Biochemist: Which surface of the target does this nanobody cover? The target is a bacterial colicin E3-like ribonuclease domain-containing protein, and these are the sequences.

Target: MAGKPIPHPSILDEFEKLGARDGVQRWRSHGGKRLYEWDALHGEVEVYDRRGNHLGALDPHTGDLIKTARKGRRIDV

Starting nanobody: QVQLVESGGGLVQAGGSLRLSCAASGRTFSLYSIAWFRQAPGKEREFVAAVTKRGNTYYADSVKGRFTISRDNAKNTVFLQMNSLKPEDTAVYYCAAMLDALDDLDEEEFPYWGQGTQVTVSS

A model of the two together, with the target as the first chain:
Amino acid sequence: MAGKPIPHPSILDEFEKLGARDGVQRWRSHGGKRLYEWDALHGEVEVYDRRGNHLGALDPHTGDLIKTARKGRRIDV
Amino acid sequence: QVQLVESGGGLVQAGGSLRLSCAASGRTFSLYSIAWFRQAPGKEREFVAAVTKRGNTYYADSVKGRFTISRDNAKNTVFLQMNSLKPEDTAVYYCAAMLDALDDLDEEEFPYWGQGTQVTVSS
Repeated sequence: MAGKPIPHPSILDEFEKLGARDGVQRWRSHGGKRLYEWDALHGEVEVYDRRGNHLGALDPHTGDLIKTARKGRRIDV
Repeated sequence: QVQLVESGGGLVQAGGSLRLSCAASGRTFSLYSIAWFRQAPGKEREFVAAVTKRGNTYYADSVKGRFTISRDNAKNTVFLQMNSLKPEDTAVYYCAAMLDALDDLDEEEFPYWGQGTQVTVSS
């Protein structure tokens, strides 16, 4: 099954689109303190700090935090 | 994708009050956290107060007890009630907006800024 598509509009529309990393599209906040990736399995926006530590998951429509950080979850930066 | 316009600035004597307004247009206002910053001549811009999309409020120590921030999402407006004004409050006041899910209100993370409104407090 294909994953859930990014909704349009979404909060990702307001962030800087970076190139794909390991086949996964990444976005960056205006000041560079936050990184975002689309979680197609759950239909959520994963948020990370600038060092790649997981901070939680966001509702793609509202930006509300819907899941807290998962300990040890990281992305390469 | 939000535009901000401040109003309500002016000249007031020390001990007086002013109410600043920040009117927003564009994308759904209720999704944004709004902050006020100010900049006095020759000084760096500094945080004053913020109201998050969830309604949490934050204040700089220098204004606590004197300033109150509030928002009216139906009118797409944020207010800054400034009481007991001091000459040290003289500055250009800016409103700024961001999509903030984590209440991390660092100035560099705000992409949207108004043009500013002058507040002058005479002694």

Structural biologist: The binding outcomes here, like the structures, come from computation and not from measurement. Numbering runs sequentially along each chain, without an antibody scheme. On the target, the nanobody covers a helix bearing Ile11 and Glu14, a loop from Ser29 to Lys33, a strand bearing Arg34, and a loop from His61 to Leu65. CDR3 reaches all four, CDR1 meets Glu14 and Thr62, and CDR2 meets Thr62 and Asp64.

Biochemist: Each trial changes the nanobody and is compared with the reference, the best design so far. What does p.Leu31Ile + p.Ile34Met do?

Structural biologist: The variant is predicted to bind more tightly and becomes the reference. In CDR1, Leu31 rests against the target's Thr62, whereas isoleucine only grazes His61 and Thr62. Binder position 34 makes no lasting target contact with either side chain, so the contacts don't explain the gain.

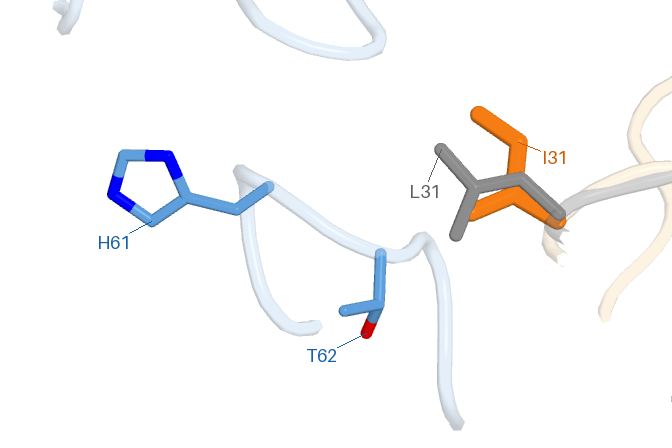
The p.Leu31Ile site beside His61 and Thr62, with the old side chain gray, the new one orange and target residues blue. Dashes in these pictures mark polar contacts in a single prediction; the discussion ignores those that don't recur across predictions.

Biochemist: What about p.Leu102Glu + p.Glu109Tyr + p.Pro111Glu, all in CDR3?

Structural biologist: That design is far less likely to bind, by the model, and has no reliable pose. In the reference, Leu102 lies against the target's Arg34, Leu55 and Leu65, and Pro111 against His30. Glu109 hydrogen-bonds to the target's Ser29 and the backbone of Gly31, Gly32 and Lys33. Putting charge beside leucines and removing that carboxylate could both be costly.

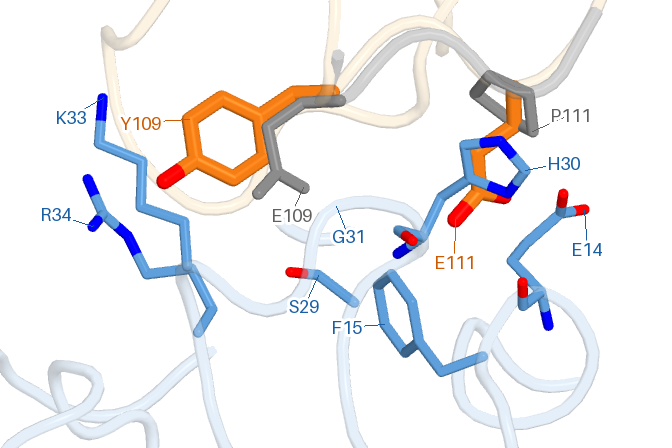
The p.Glu109Tyr + p.Pro111Glu sites near target residues Ser29, His30, Gly31 and Lys33, overlaid on the reference pose.

Biochemist: And p.Asp104Glu + p.Asp106Gly?

Structural biologist: The pair is computed to be strongly unfavorable, leaving the placement uncertain. Both CDR3 aspartates form salt bridges with the target's Lys33, and Asp104 also pairs with Arg34. Glycine removes one charge, and the longer glutamate may misplace the other.

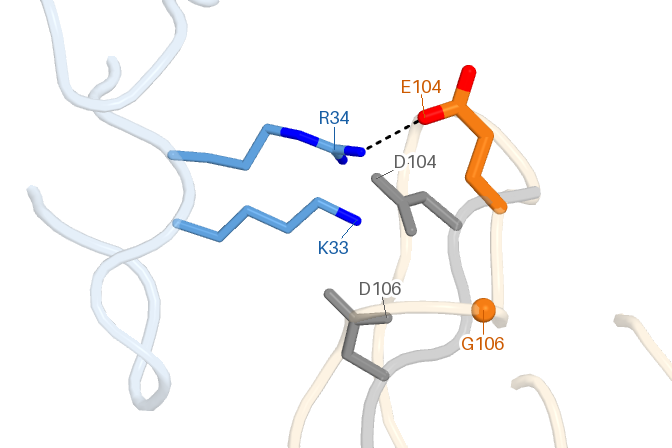
The p.Asp104Glu + p.Asp106Gly sites with the target's Lys33 and Arg34.

Biochemist: How does p.Ile31Tyr + p.Lys53Tyr fare?

Structural biologist: It is predicted to bind more weakly. Tyr31 sits against the target's Thr62. In CDR2, Lys53 has a salt bridge to the target's Asp64 and a hydrogen bond to the Thr62 backbone; tyrosine instead touches and hydrogen-bonds to Asp64. The binder's Tyr32 and Tyr112 also stop packing against Glu14, so the cost may lie partly away from the substitutions.

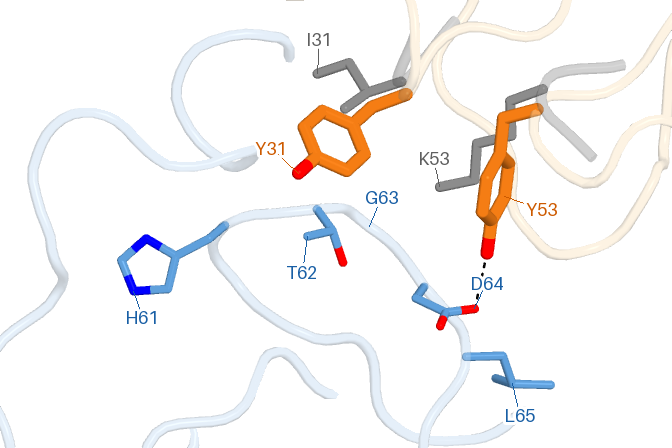
The p.Ile31Tyr + p.Lys53Tyr sites along the target's His61 to Leu65.

Biochemist: What happens with p.Ile31Leu + p.Leu102Phe?

Structural biologist: This is computed to be favorable, and both substitutions enter the reference. Leu31 regains its contact with the target's Thr62. Phe102 keeps the leucine's partners, Arg34, Leu55 and Leu65, and also reaches Val47. The larger ring plausibly fills this mostly hydrophobic patch better, though the trial doesn't separate the two changes.

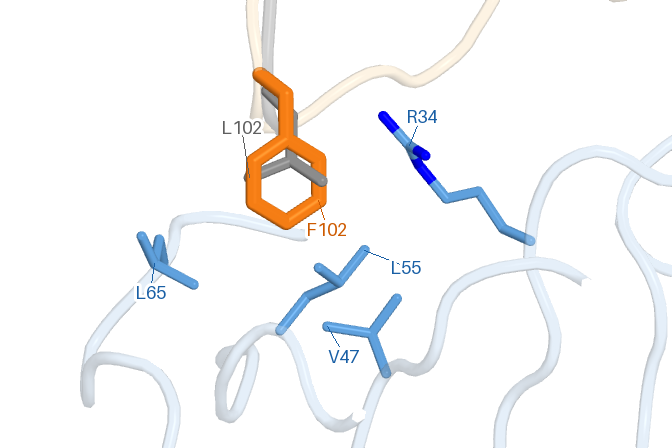
The p.Leu102Phe site among the target's Arg34, Val47, Leu55 and Leu65.

Biochemist: What comes of p.Glu108Ile + p.Pro111Thr?

Structural biologist: By the model, it is less likely to bind. Glu108 only brushes the target's His30 and Gly31, while isoleucine settles against Gly31. Thr111 touches His30 as proline does. The contacts show no obvious loss; perhaps CDR3 misses proline's rigidity or the negative charge.

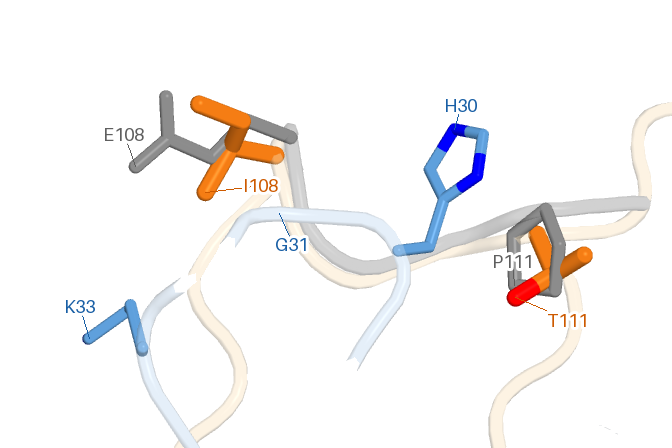
The p.Glu108Ile + p.Pro111Thr sites near the target's His30, Gly31 and Lys33.

Biochemist: And p.Arg27Leu + p.Asp104Phe?

Structural biologist: Predicted binding is much weaker, with no dependable pose. Arg27, in CDR1, forms a salt bridge with the target's Glu14 and a hydrogen bond to the Ser10 backbone. Asp104 pairs with the target's Lys33 and Arg34. Hydrocarbon side chains can replace none of these bonds.

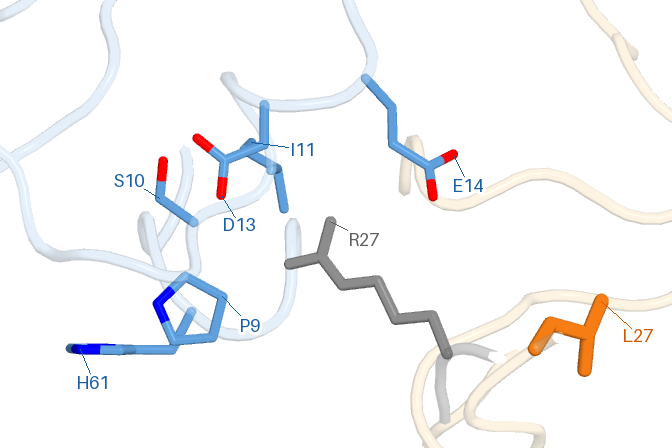
The p.Arg27Leu site near the target's Ser10, Asp13 and Glu14.

Biochemist: How about p.Arg27Thr + p.Glu109Thr?

Structural biologist: The computed effect is strongly unfavorable, and the model cannot place the nanobody with confidence. Threonine is polar, but short and neutral. It cannot reproduce Arg27's salt bridge to the target's Glu14, and probably cannot span the loop from Ser29 to Lys33 as Glu109 does.

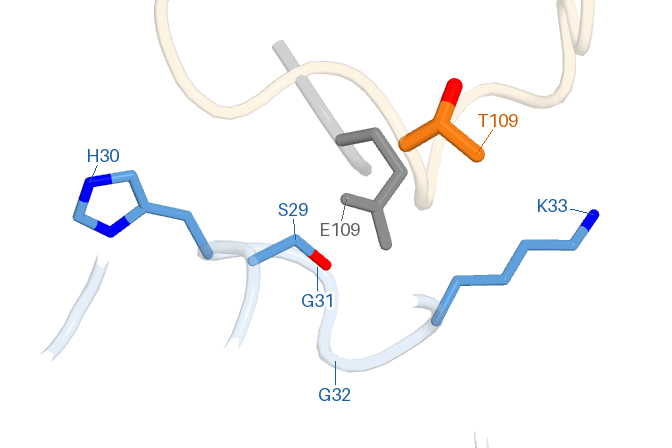
The p.Glu109Thr site beside the target's Ser29 to Lys33.

Biochemist: What does p.Lys53Arg + p.Phe102Thr give?

Structural biologist: A design predicted to bind much more weakly. Arg53 preserves lysine's bonds to the target's Thr62 and Asp64 and adds contact with Gly63, while the binder's Arg54 gains a salt bridge to Asp64. Thr102 hydrogen-bonds to the target's Arg34 but gives up the packing on Val47, Leu55 and Leu65. I infer that the new polar contacts cannot make up for uncovering that patch.

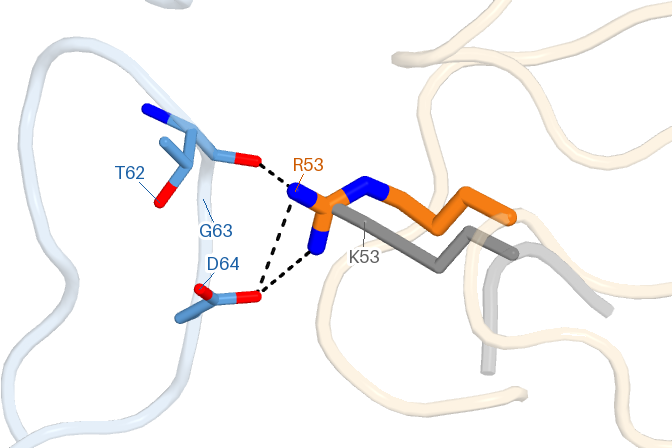
The p.Lys53Arg site with the target's Thr62, Gly63 and Asp64.

Biochemist: And p.Arg27Lys + p.Lys53Leu + p.Leu99Asn?

Structural biologist: That combination is far less likely to bind, by the model. Lys27 retains the charge but holds no stable target contact. Leu53 loses the bonds to the target's Thr62 and Asp64 and merely skims them. In CDR3, Leu99 touches the target's Ile11 and Glu14, but asparagine keeps only Ile11. All three sites lose something, so the blame can't be assigned.

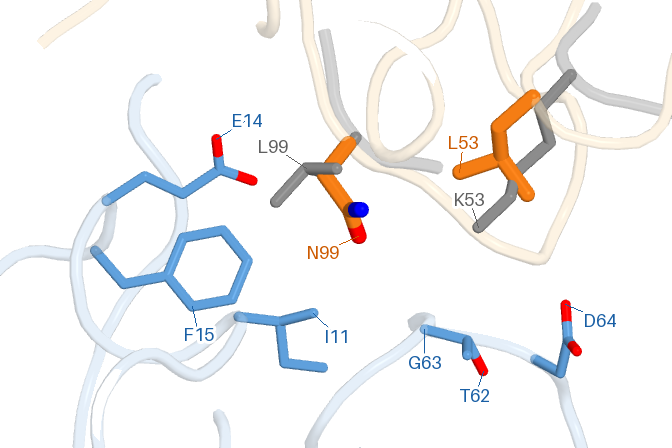
The p.Lys53Leu + p.Leu99Asn sites with the target's Ile11, Glu14, Thr62 and Asp64.

Biochemist: What about p.Phe110Trp + p.Tyr112Gly?

Structural biologist: It is computed to be highly unfavorable, and no convincing pose emerges. Glycine cannot supply Tyr112's hydrogen bond to the target's Glu14. Phe110 hardly meets the target's His30, so tryptophan may act by disturbing the shape of CDR3.

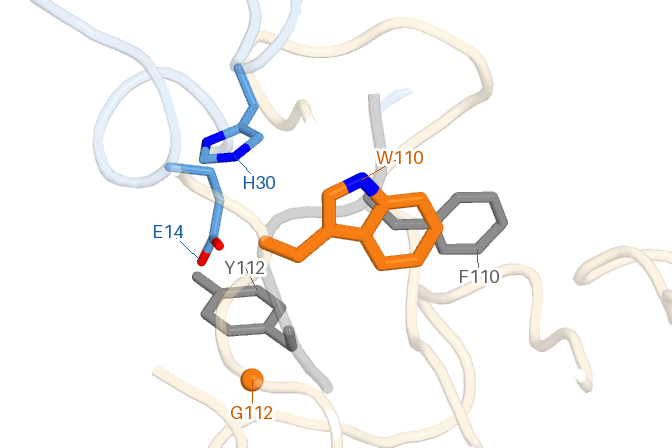
The p.Phe110Trp + p.Tyr112Gly sites near the target's Glu14 and His30, overlaid on the reference pose.

Biochemist: How does p.Asp104Asn + p.Asp106Thr turn out?

Structural biologist: The nanobody is predicted to bind far more weakly, and its position is unresolved. Both replacements are polar and close to aspartate in size, but neither can form salt bridges with the target's Lys33 or Arg34. That suggests this stretch needs negative charge.

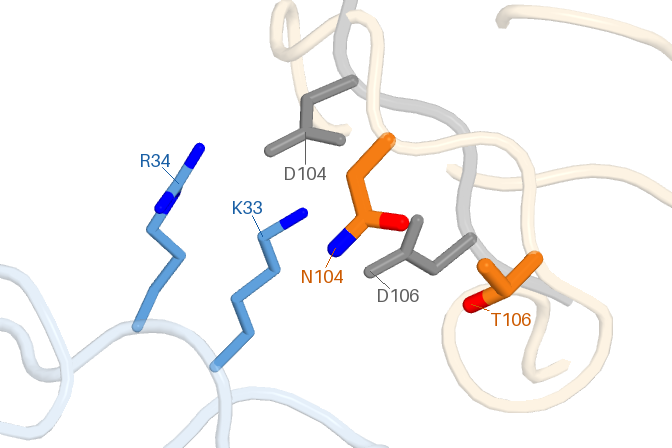
The p.Asp104Asn + p.Asp106Thr sites with the target's Lys33 and Arg34, overlaid on the reference pose.

Biochemist: And p.Arg27Asp + p.Leu31Phe + p.Asp106Leu?

Structural biologist: Weaker binding is predicted. Asp27 turns a salt bridge with the target's Glu14 into a meeting of like charges. Phe31 adds His61 to the Thr62 contact, and Leu106 touches the target's Lys33 without the salt bridge. Elsewhere, the binder's Gln1 backbone bonds to Glu14, Leu99 reaches Phe15, and Asp100 pairs with Arg34. Since the pose survives, Arg27 and Asp106 seem more dispensable than Asp104 or Glu109.

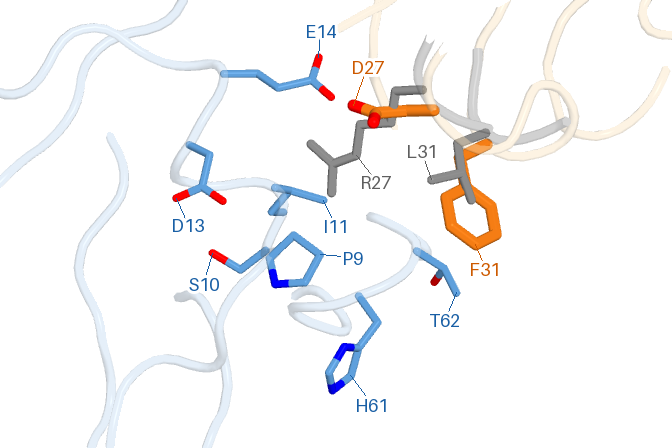
The p.Arg27Asp + p.Leu31Phe sites near the target's Glu14, His61 and Thr62.

Biochemist: What is the effect of p.Lys53Tyr + p.Leu99Val + p.Tyr112His?

Structural biologist: This variant is more likely to bind, by the model, and takes over as the reference. Tyr53 trades lysine's bonds for hydrogen bonds to the target's Asp64 and Gly63 backbone. Val99, though smaller than leucine, touches the target's Phe15 as well as Ile11 and Glu14. His112 preserves the hydrogen bond to Glu14, and the binder's Asp100 gains a salt bridge with Arg34. Tyr53 also appears in the earlier, unfavorable pairing with Tyr31, so the gain can only be credited to the set.

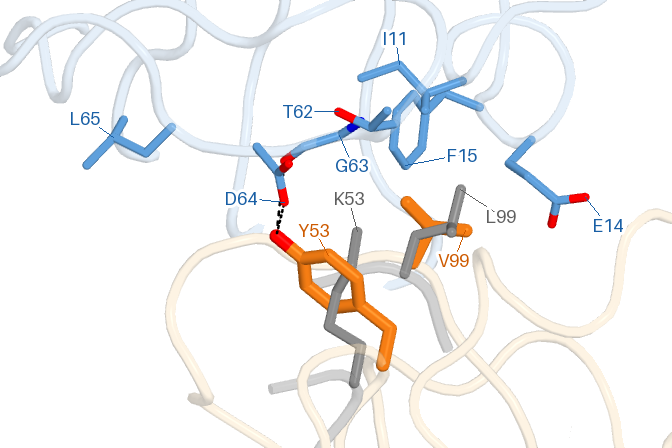
The p.Lys53Tyr + p.Leu99Val sites with the target's Ile11, Glu14, Phe15, Gly63 and Asp64.

Biochemist: What about p.Val99Ile + p.Phe102Gly?

Structural biologist: Computed binding is much weaker, without a trustworthy pose. Isoleucine adds just one carbon beside the target's Ile11, Glu14 and Phe15, where leucine also fits. Glycine removes the whole ring from Arg34, Val47, Leu55 and Leu65, making it the likelier cause.

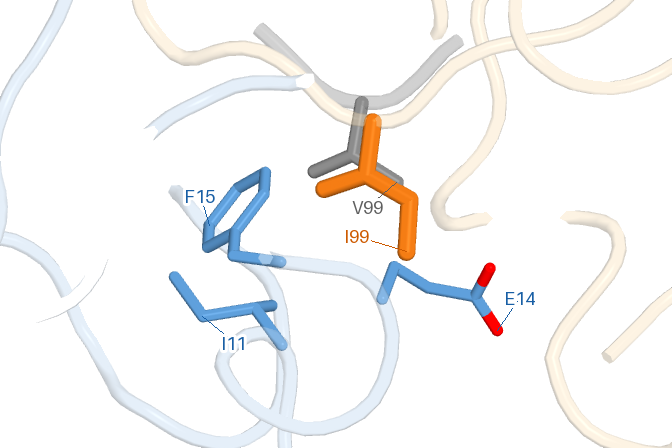
The p.Val99Ile site beside the target's Ile11, Glu14 and Phe15.

Biochemist: And p.Phe102Ile + p.Glu109Tyr + p.His112Lys?

Structural biologist: Together they are computed to be very unfavorable, and the binding mode is unclear. Isoleucine may cover less of the hydrophobic patch than Phe102, and lysine may not reproduce His112's bond to the target's Glu14. Tyrosine probably cannot match Glu109's hydrogen bonds to the loop after Ser29.

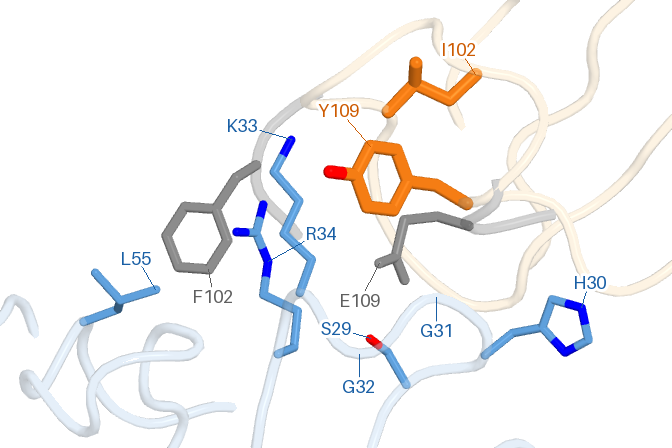
The p.Phe102Ile + p.Glu109Tyr sites near the target's Ser29 to Arg34 and Leu55, overlaid on the reference pose.

Biochemist: How does p.Leu31Gln + p.Ala101Ile + p.Pro111Thr do?

Structural biologist: Binding is far less likely, by the model, which settles on no pose. In the reference, Leu31 touches the target's Thr62, Ala101 touches Leu58, and Pro111 touches His30. Thr111 keeps a pose in an earlier trial, so I suspect crowding by isoleucine or the polarity of glutamine.

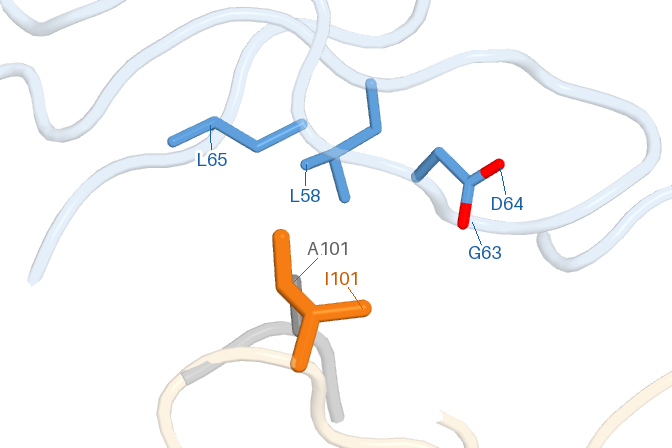
The p.Ala101Ile site near the target's Leu58 and Leu65.

Biochemist: What about p.Leu31Ile + p.Asp100Asn + p.Glu108Ser?

Structural biologist: It is predicted to bind about equally well, so the reference stands. Ile31 keeps the contact with the target's Thr62, and Ser108 grazes His30 and Gly31 as glutamate does. Asn100 loses the salt bridge to the target's Arg34, and the binder's Asp104 packs less against Lys33. Those contacts appear dispensable in this combination.

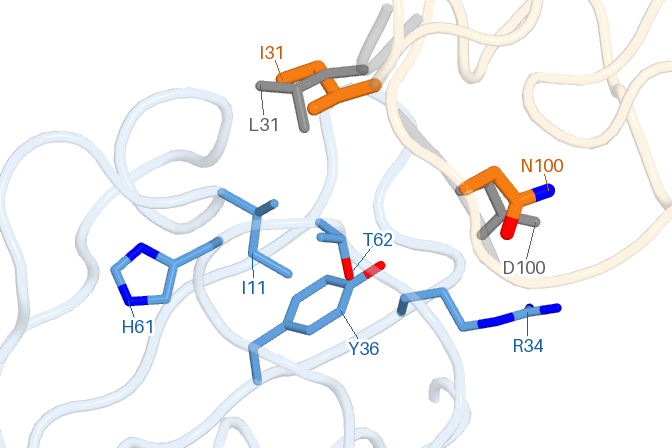
The p.Leu31Ile + p.Asp100Asn sites with the target's Arg34, His61 and Thr62.

Biochemist: And p.Asp100Glu + p.Glu109His?

Structural biologist: The prediction is for much weaker binding. Glu100 maintains the salt bridge to the target's Arg34. His109 still lies against the target's Gly31 and Lys33, but the hydrogen bonds to Ser29 and the loop backbone are gone. A carboxylate is well suited to accepting bonds from backbone NH groups, and its loss is the likely cause.

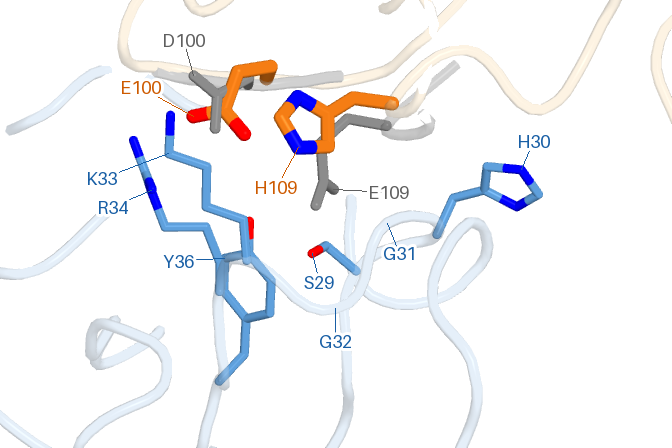
The p.Asp100Glu + p.Glu109His sites beside the target's Ser29 to Arg34.

Biochemist: Which design is best overall?

Structural biologist: The one carrying p.Ile34Met + p.Lys53Tyr + p.Leu99Val + p.Leu102Phe + p.Tyr112His, with position 31 back at leucine. It is predicted to bind much more tightly than the starting nanobody, with a confidently modelled interface.

Final nanobody: QVQLVESGGGLVQAGGSLRLSCAASGRTFSLYSMAWFRQAPGKEREFVAAVTYRGNTYYADSVKGRFTISRDNAKNTVFLQMNSLKPEDTAVYYCAAMVDAFDDLDEEEFPHWGQGTQVTVSS

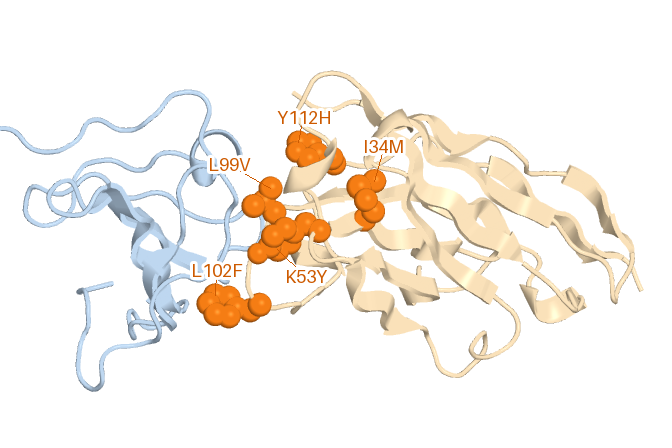
The whole final complex, with the target pale blue, the binder pale orange and side chains that differ from the start as orange spheres.

Biochemist: So what does this target want from a binder?

Structural biologist: The predictions favor a CDR3 that combines well-placed acids with a hydrophobic anchor. Glu109 hydrogen-bonds to the target's Ser29 loop, Asp104 pairs with Lys33 and Arg34 with support from Asp106, and Phe102 covers Val47, Leu55 and Leu65. Every variant that replaces Glu109 or Asp104 fares far worse, although each carries other substitutions too.

Around the target's Glu14, the model favors Arg27, a hydrogen-bonding ring at binder position 112, and valine or leucine at 99. Binder position 31 suits leucine or isoleucine beside Thr62, and 53 suits tyrosine or lysine, either of which can bond to Asp64. Ala101 and Pro111 are best left alone, while 100 and 108 look more tolerant. The main things to avoid are a small or charged residue at 102, an acid facing Glu14, and losing the carboxylates at 104 and 109.